Scientist: The target is a DUF222 domain-containing protein from Mycolicibacterium, and the binder is a nanobody. Both chains are numbered sequentially as shown.
Target sequence: MTVLHQPGCNTARPDWITGVAAKLALREGRHDSARDMEIMGWCRAAAMQFVDARIRAFVPLLVERIVSDRIRRERDRRR
Starting nanobody: EVQLVESGGGVVQPGGSLRLSCVASRITFDLLLMAWYRQTPGNQRDWLATIIFDGLTAYADSVKGRFTVSRDNAKNTVYLQMNSLRPEDTALYYCRDEVKKYWGQGTLVTVSS

Predicted structure:
């Protein structure tokens, strides 16, 4: 295994998941730290589905859509 | 239950074109991440192209410029337009839902004079 050029490796990976989770939490508007942690967990779990380098650039969009759909389904069940 | 059904395969001369369809039947999928693969006997399935829910795409170098993946969300359908076909494109072509890990049954494309 050769480690080639990875200019963003040391700073980029955790930031995008945190950013997506924060965006989703803000959109939901519950202002609840336990809920923020729950959304973060869902984002991490969704991100783990996508290890394929061919779609790496799309992964933040896919994670956001998957977790957003889950939040919506949870809201709809409560009604 | 999910079923993906490919169609549009057939026999075509070199340089010809075909459009394959992949329809999610009976159950509406969001089709978040869909891909096309192909397989020849004795080999693993080779990835060709990917399309996500908002229309962004990626292609294998071997088909870039010749193949185009597209989608019609109203019909729950993903397409593969294949142009400038070559004998080495002869294969079973599969679509896959990469999120739910479902494969279609495949459609045969034969490029021969």
């Amino acid at each position: 295994m050769t480690v080639l050029h990875q200019p963003g490796c040391n700073t980029a990976r955790p930031d995008w998941i945190t950013g997506v989770a924060a965006k989703l939490a803000l959109r939901e508007g519950r202002h609840d730290s336990a809920r923020d942690m729950e959304i973060m967990g869902w984002c991490r779990a969704a991100a783990m589905q996508f290890v394929d380098a061919r779609i790496r650039a799309f992964v933040p969009l896919l994670v956001e859509r998957i977790v957003s759909d889950r939040i919506r389904r949870e809201r709809d069940r409560r009604r | 239950e999910v079923q993906l059904v490919e169609s549009g395969g057939g026999v075509v001369q070199p340089g010809g074109s075909l459009r394959l369809s992949c329809v999610a039947s009976r159950i509406t999928f969001d089709l978040l991440l869909m891909a096309w693969y192909r397989q020849t006997p004795g080999n693993q399935r080779d990835w060709l192209a990917t399309i996500i829910f908002d229309g962004l795409t990626a292609y294998a170098d071997s088909v870039k410029g010749r193949f185009t993946v597209s989608r019609d969300n109203a019909k729950n359908t993903v397409y593969l337009q294949m142009n400038s076909l070559r004998p080495e494109d002869t294969a079973l072509y599969y679509c896959r839902d990469e999120v739910k890990k479902y494969w279609g049954q495949g459609t045969l494309v034969t490029v021969s004079s």
Every structure and outcome here is a structure prediction model's opinion of the interface, not something measured in a lab.

Scientist: The first mutant carries D30N in CDR1 and T50D in CDR2. Do these edits weaken or strengthen binding to the target?

Colleague: They weaken it, by a wide margin, according to the prediction. In the starting design, D30 sits near the target's D69, a like charge, and T50 rests against the target's I55. With both edits in, the model no longer settles on a placement. N30 removes a charge that looked awkward, so D50 is the likelier problem, since it sets a negative charge against greasy I55. The edits came together, though, so that stays a guess. The starting design remains the best.

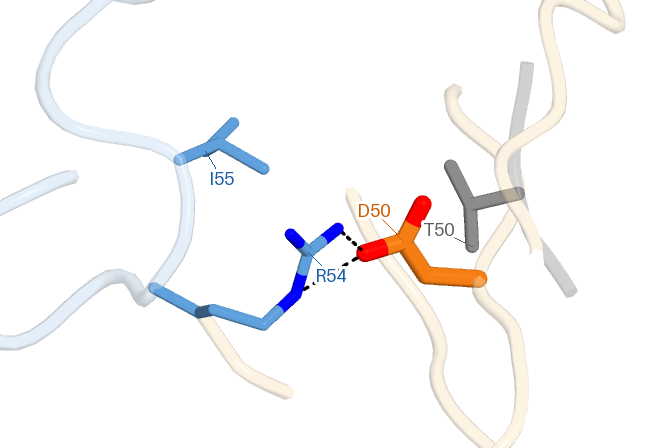
T50D beside the target's R54 and I55, with the old side chain in gray, the new one in orange and the target's residues in blue. These views use one predicted model apiece and draw its polar contacts as dashes; the discussion ignores those that don't recur across predictions.

Scientist: Next, L33V in CDR1 with L56Y in CDR2. Is the pair expected to be affinity-enhancing or affinity-reducing?

Colleague: Expected to be strongly reducing. L33 touches the target's F50, I55 and L62, while L56 lies on F58. Neither contact can be read in the mutant, because its pose is uncertain. Both new residues could still suit a greasy surface, so size may matter more: V33 is smaller than leucine and Y56 is bulkier. Nothing here separates the two edits, and neither is kept.

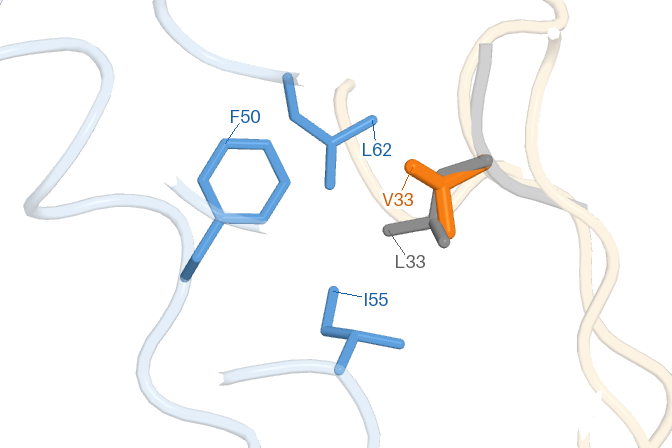
L33V beside the target's F50, I55 and L62.

Scientist: L32E, also in CDR1, on its own. What's the verdict?

Colleague: Detrimental, and heavily so, in the model's view. L32 covers the target's R65 and I66. A glutamate might have been hoped to pair with R65, but the prediction shows no dependable placement in which it does. The likely cost is swapping a greasy side chain for a charged one against I66. With a single edit, the loss belongs to L32E itself, and L32 stays.

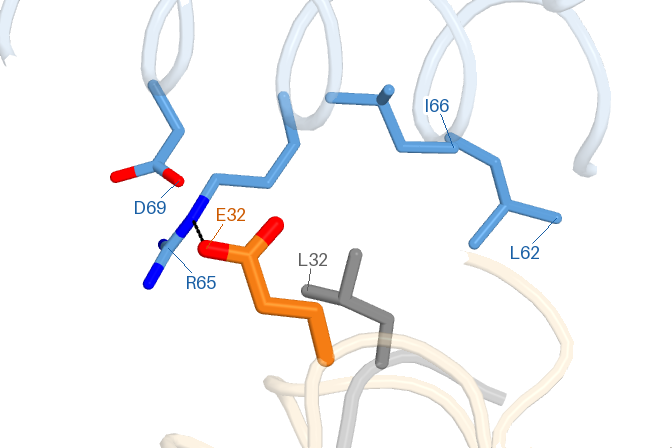
L32E beside the target's L62, R65, I66 and D69.

Scientist: Now two neighbors in CDR2, L56S and T57N. Would this mutant outcompete the best design so far for the target?

Colleague: Plausibly not; the two are predicted to be evenly matched. S56 still rests on the target's F58, as L56 did, and residue 57 stays at the fringe of F58 whether it is threonine or asparagine. So a small polar side chain seems tolerable at 56, at least alongside N57. A tie doesn't replace the best design so far, so L56 and T57 remain.

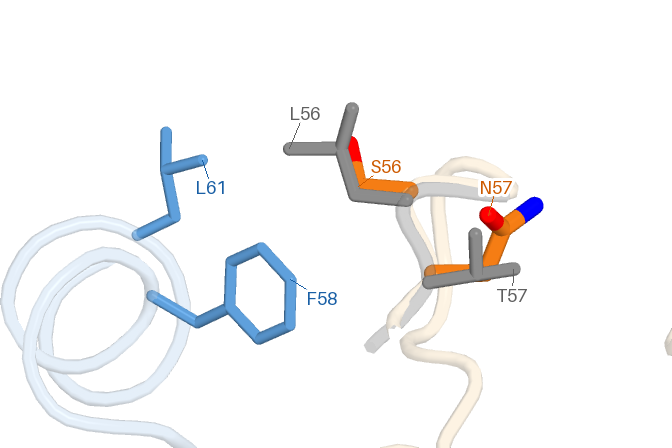
L56S and T57N beside the target's F58 and L61.

Scientist: I52V in CDR2 plus V99F in CDR3. In terms of binding, is this mutant an improvement or a regression?

Colleague: A regression, and a large one, by the prediction. I52 sits on the target's F58 and L62, and V99 on F50. After the edits the model has no clear view of either contact. V52 is shorter than isoleucine and may fill its spot less well, while F99 is much larger than valine and may crowd F50. Either could be responsible, or both. I52 and V99 are retained.

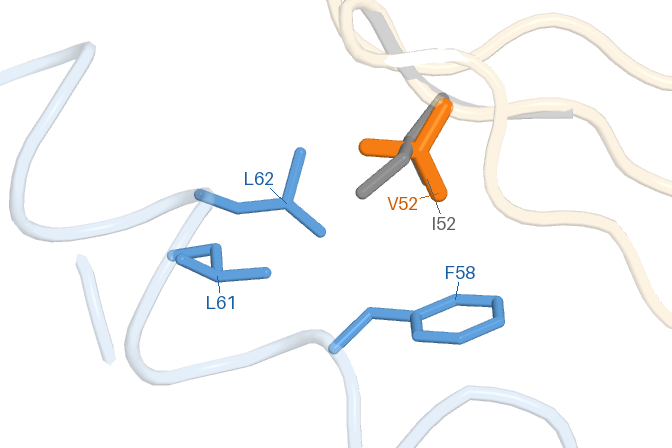
I52V laid onto the earlier design's pose, beside the target's F58, L61 and L62.

Scientist: F53M, a single edit in CDR2. Does it weaken or strengthen binding to the target?

Colleague: It weakens binding severely, the model predicts. F53 touches three target residues, L61, L62 and R65, one of the broader sets of contacts in the design. Methionine is greasy too, yet the complex loses its well-defined pose. That suggests the flat aromatic ring matters here, beyond greasiness alone. F53 is kept.

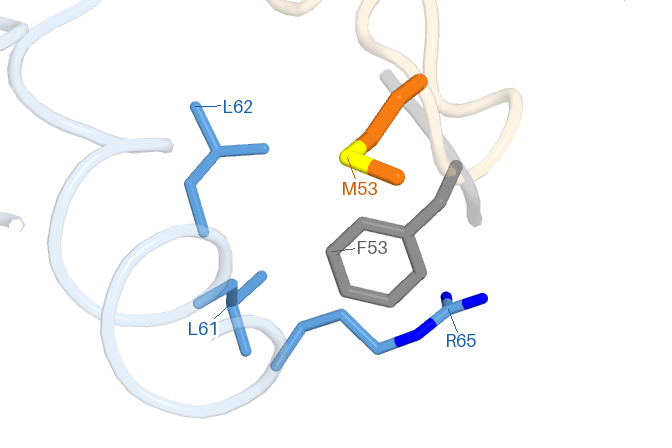
F53M beside the target's L61, L62 and R65.

Scientist: D30E in CDR1 together with L56E in CDR2. Expected to be affinity-enhancing or affinity-reducing?

Colleague: Expected to be reducing, plainly though not among the heaviest losses. E30 keeps the negative charge near the target's D69, on a longer side chain. E56 puts a charge where L56 had been lying on F58. S56 held that contact without a charge, so charge against the aromatic ring may be what hurts at 56. The pose is unclear and the edits are paired, so that is tentative. Neither goes forward.

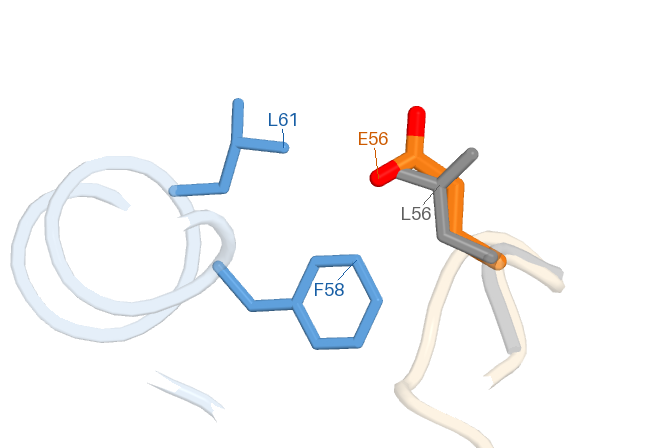
L56E beside the target's F58 and L61.

Scientist: L56I by itself, then. What's the verdict?

Colleague: Detrimental, by a large predicted margin. It is a surprising result, because isoleucine is as greasy as leucine and about the same size, and the polar S56 was tolerated in its pair. The model can't place the mutant reliably against F58, and the contacts don't explain why. Perhaps the different branching of the side chain matters, but that is only a possibility. L56 stays.

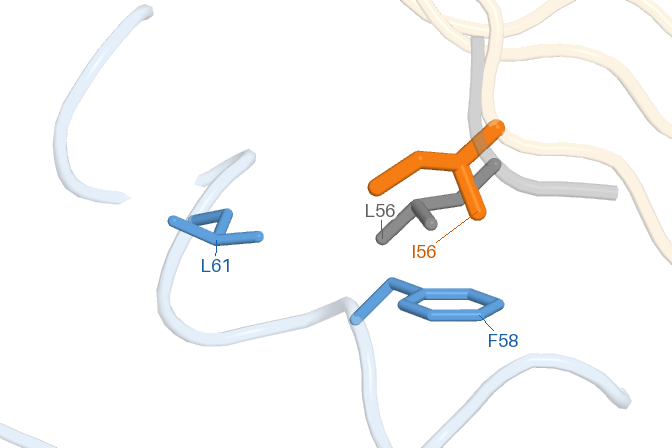
L56I beside the target's F58 and L61.

Scientist: Two more CDR2 edits, I52R and T57V. Would this mutant outcompete the best design so far?

Colleague: No, plausibly it would lose, and badly. I52 lies on the target's F58 and L62, both greasy, whereas T57 only grazes F58. R52 brings a long, charged side chain into that greasy patch, which is the more obvious suspect. V57 changes a marginal contact, but this mutant alone can't clear it. The predicted pose is unreliable, and both edits are dropped.

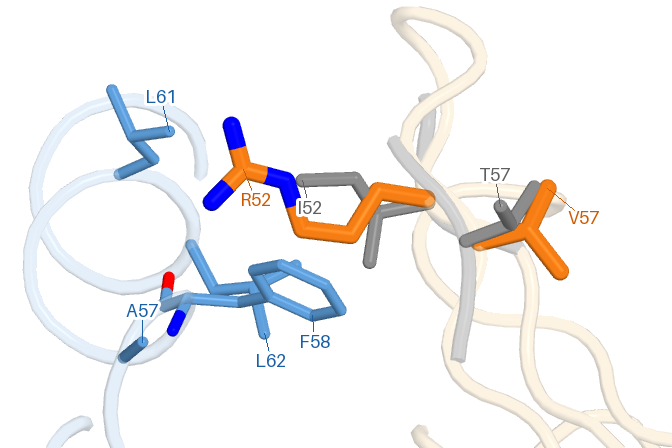
I52R and T57V laid onto the earlier design's pose, beside the target's A57, F58, L61 and L62.

Scientist: L56I again, this time with K101T in CDR3. Improvement or regression?

Colleague: A regression, again predicted to be large. L56I was already heavily damaging alone, so this outcome needs no contribution from K101T. K101 only skims the target's Q49, and with no trustworthy pose, T101's effect can't be read. The lesson is mostly a repeat: K101T doesn't rescue I56. L56 and K101 both remain.

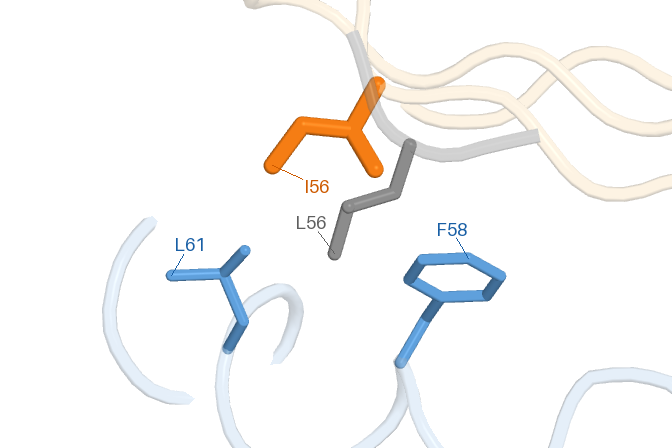
L56I beside the target's F58 and L61.

Scientist: D54N and T57S, both in CDR2. Do they weaken or strengthen binding to the target?

Colleague: They strengthen it, clearly if not dramatically, in the prediction. The contacts hardly move: residue 54 stays at the edge of the target's L61, and residue 57 at the edge of F58. One possible reason is that N54 removes a negative charge beside greasy L61, but the contacts can't confirm it or divide the credit. Both edits are carried forward, so the best design so far now has N54 and S57.

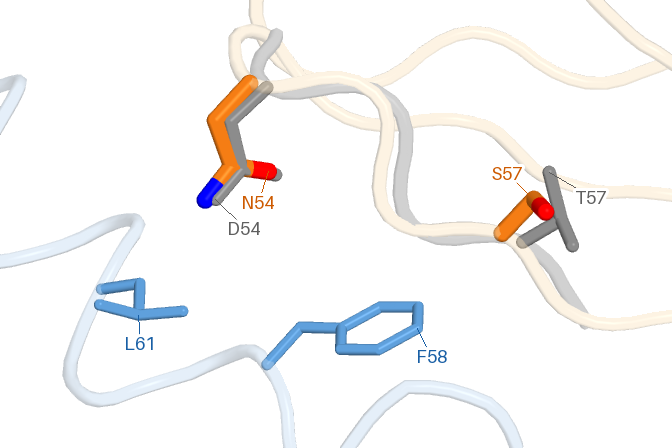
D54N and T57S beside the target's F58 and L61.

Scientist: On that background, L31P in CDR1. Expected to be affinity-enhancing or affinity-reducing?

Colleague: Expected to be enhancing, by a clear step. Residue 31 has no steady contact with the target before or after, so any benefit must be indirect. Next door, D30 now forms a salt bridge with the target's R65 and is no longer listed against D69. W47, in the framework, gains I55, and T50 gains F58, while L33 gives up I55. Trading a like-charge neighbor for an opposite one is a plausible reason for the gain. P31 is carried forward.

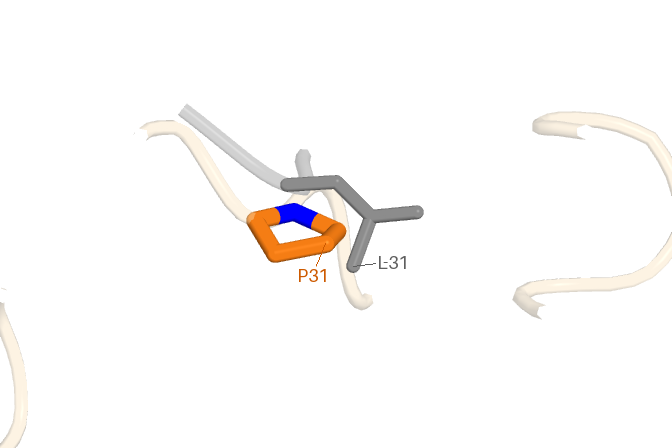
L31P, with no target residue close enough to be drawn.

Scientist: A58K, at the end of CDR2. What's the verdict?

Colleague: Detrimental, to a moderate degree, by the model's reckoning. A58 is small and touches the target's I55 and F58. K58 keeps F58 but loses I55, and its neighbors shift too: W47 loses I55 and T50 loses F58, with only L33 regaining I55. A long, charged side chain probably suits this greasy spot less well than a compact alanine. A58 stays.

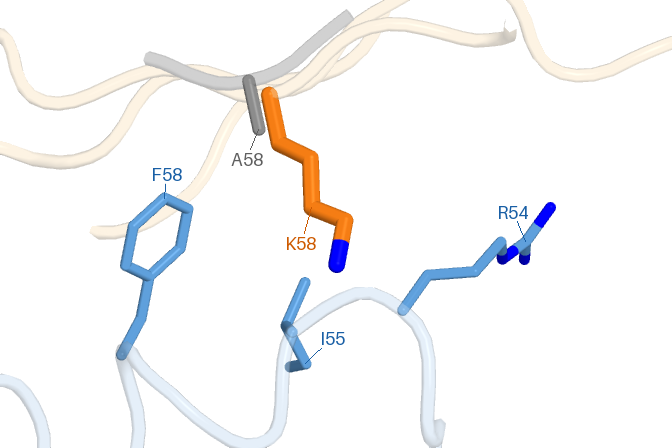
A58K beside the target's R54, I55 and F58.

Scientist: L33E in CDR1 with V99I in CDR3. Would this mutant outcompete the best design so far?

Colleague: Yes, plausibly it would, by a clear predicted margin. L33 touched the target's F50 and L62; E33 keeps L62 and lets go of F50. I99 still covers F50, as V99 did, and T50 picks up I55. Isoleucine is slightly larger than valine, so it may cover F50 a little better. No charge pairing is seen for E33, and the pair can't be split. Both edits go forward.

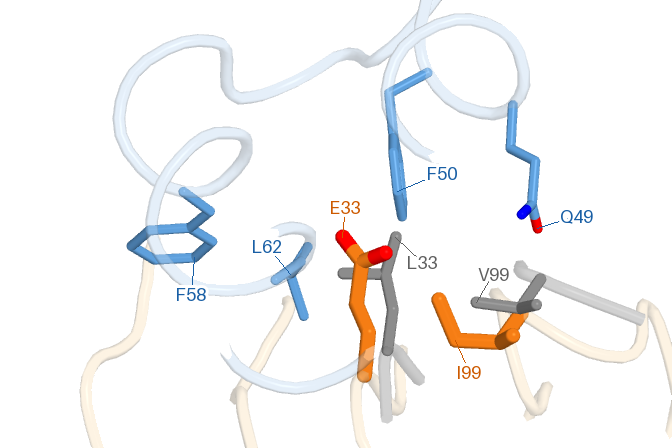
L33E and V99I beside the target's Q49, F50, F58 and L62.

Scientist: I52F and S57R, both in CDR2. Improvement or regression?

Colleague: A regression, and a steep one, in the prediction. In the best design so far, I52 reaches the target's F58, L61 and L62. F52 is still greasy but considerably bulkier, so it may not fit among them. S57 only brushes F58, and R57 adds both length and charge there. With no settled pose, the blame can't be shared out. I52 and S57 are retained.

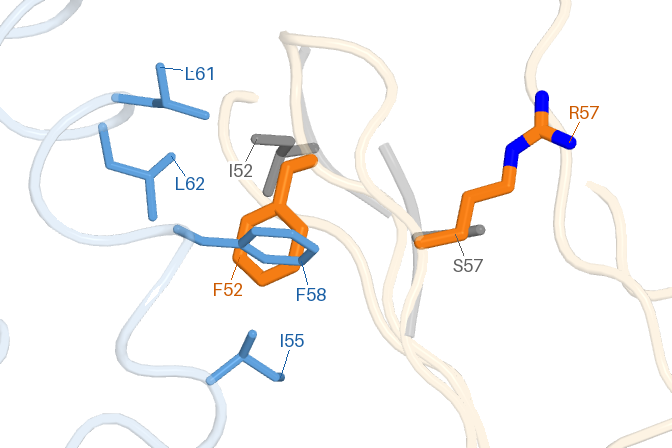
I52F and S57R laid onto the earlier design's pose, beside the target's I55, F58, L61 and L62.

Scientist: I52R alone, on the current background. Does it weaken or strengthen binding to the target?

Colleague: It weakens it, drastically, the model predicts. There is no partner edit this time, so the loss belongs to arginine at 52. The three target residues I52 touches, F58, L61 and L62, are all greasy and offer a positive charge no opposite partner. That is the likely reason the model can't hold a pose. It also means the earlier loss with V57 needs nothing beyond R52. I52 stays.

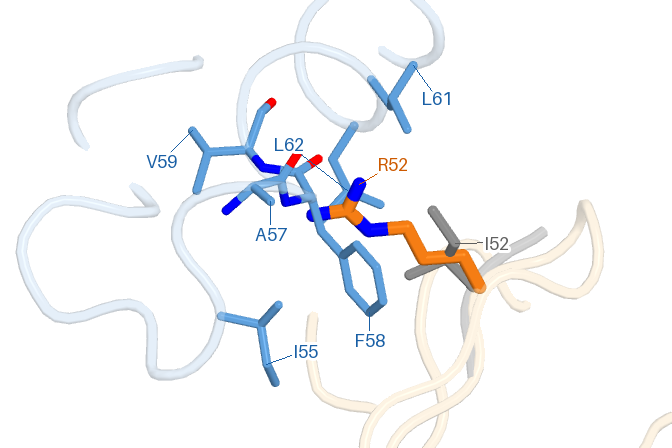
I52R laid onto the earlier design's pose, beside the target's I55, A57, F58, V59, L61 and L62.

Scientist: F53L with S57R. Expected to be affinity-enhancing or affinity-reducing?

Colleague: Expected to be reducing, by a lot. F53 still covers the target's L61, L62 and R65. L53 is greasy but lacks the ring, just as M53 did, so the loss fits the idea that an aromatic side chain is wanted here. R57 could also be contributing, and the uncertain pose doesn't help to separate them. Neither edit is kept.

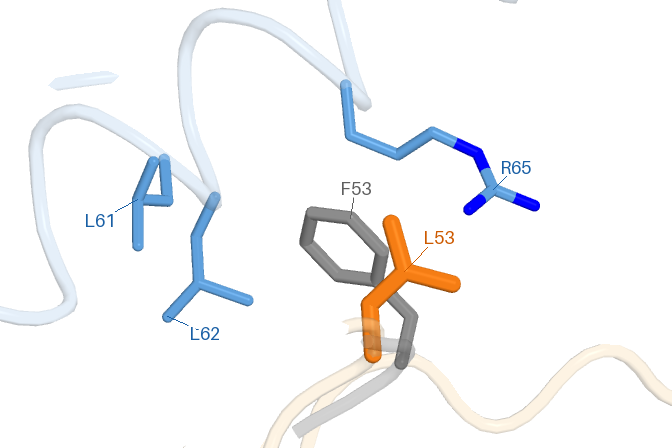
F53L laid onto the earlier design's pose, beside the target's L61, L62 and R65.

Scientist: I52V once more, now with N54L. What's the verdict?

Colleague: Detrimental, with a large predicted loss. V52 is a shorter side chain facing F58, L61 and L62, and it may leave that patch less well filled. L54 puts a greasy residue at the edge of L61, which might sound helpful, but no dependable contact appears. V52 has now lost in two different pairings, which is suggestive without being proof. I52 and N54 remain.

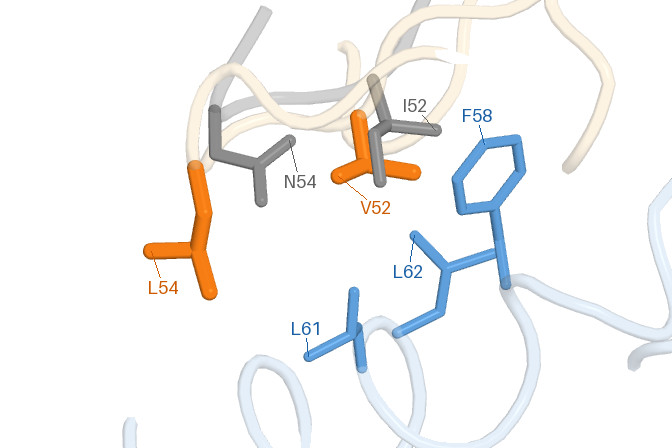
I52V and N54L beside the target's F58, L61 and L62.

Scientist: E33W in CDR1 with F53L in CDR2. Would this mutant outcompete the best design so far?

Colleague: No, plausibly it would lose by a wide margin. E33 rests on the target's L62, and W33 is far larger, so crowding is possible. F53 gives up its ring again, as it did in the pair with R57. The model finds no convincing pose, so the two effects can't be told apart. E33 and F53 stay.

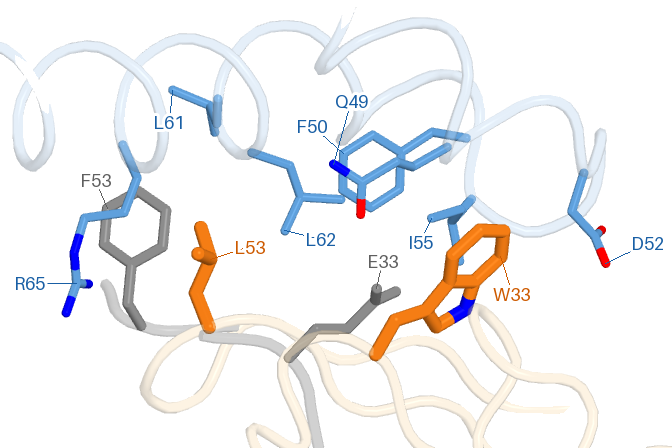
E33W and F53L beside the target's Q49, F50, D52, I55, L61, L62 and R65.

Scientist: So which design finishes as the overall best?

Colleague: The one carrying L31P, L33E, D54N, T57S and V99I. It is predicted to bind far better than the starting design, and the model is confident of its interface.
Final nanobody: EVQLVESGGGVVQPGGSLRLSCVASRITFDPLEMAWYRQTPGNQRDWLATIIFNGLSAYADSVKGRFTVSRDNAKNTVYLQMNSLRPEDTALYYCRDEIKKYWGQGTLVTVSS

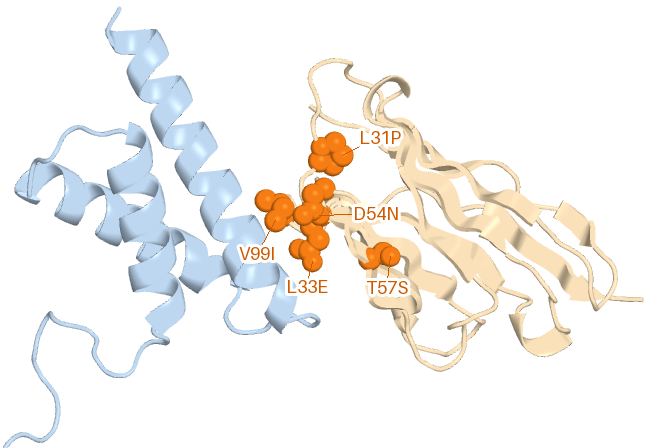
The whole final complex, with the target in pale blue, the binder in pale orange and the side chains that differ from the start as orange spheres.

Scientist: What does this target want from a binder?

Colleague: The predictions favor a greasy CDR2 surface against the target's F58, L61 and L62, with a charge pairing at its edge. I52 and F53 carry much of it. Position 52 wants isoleucine: arginine fails alone, and valine and phenylalanine fail in pairs. Position 53 wants an aromatic ring: methionine fails alone, and leucine fails in two pairs.

In CDR1, L32 should stay greasy over R65 and I66, since glutamate there is heavily penalized. D30 is best left as aspartate, where it can pair with R65; its replacements were only tried alongside other edits. Position 33 accepts glutamate in company with I99, which keeps a medium-sized greasy contact on F50.

Around the rim, A58 should stay small and uncharged. T50 sits well against I55 and F58, and aspartate there is suspect. Position 56 is less predictable: leucine works, serine breaks even beside N57, and isoleucine fails for reasons the contacts don't show. N54 and S57 helped as a pair, so their separate worth is unknown.

What to avoid, then, is charge set against the greasy patch, and changes of size or shape at 52 and 53. L31P adds one more lesson: an edit that never touches the target can still improve the predicted interface, perhaps by shifting its neighbors.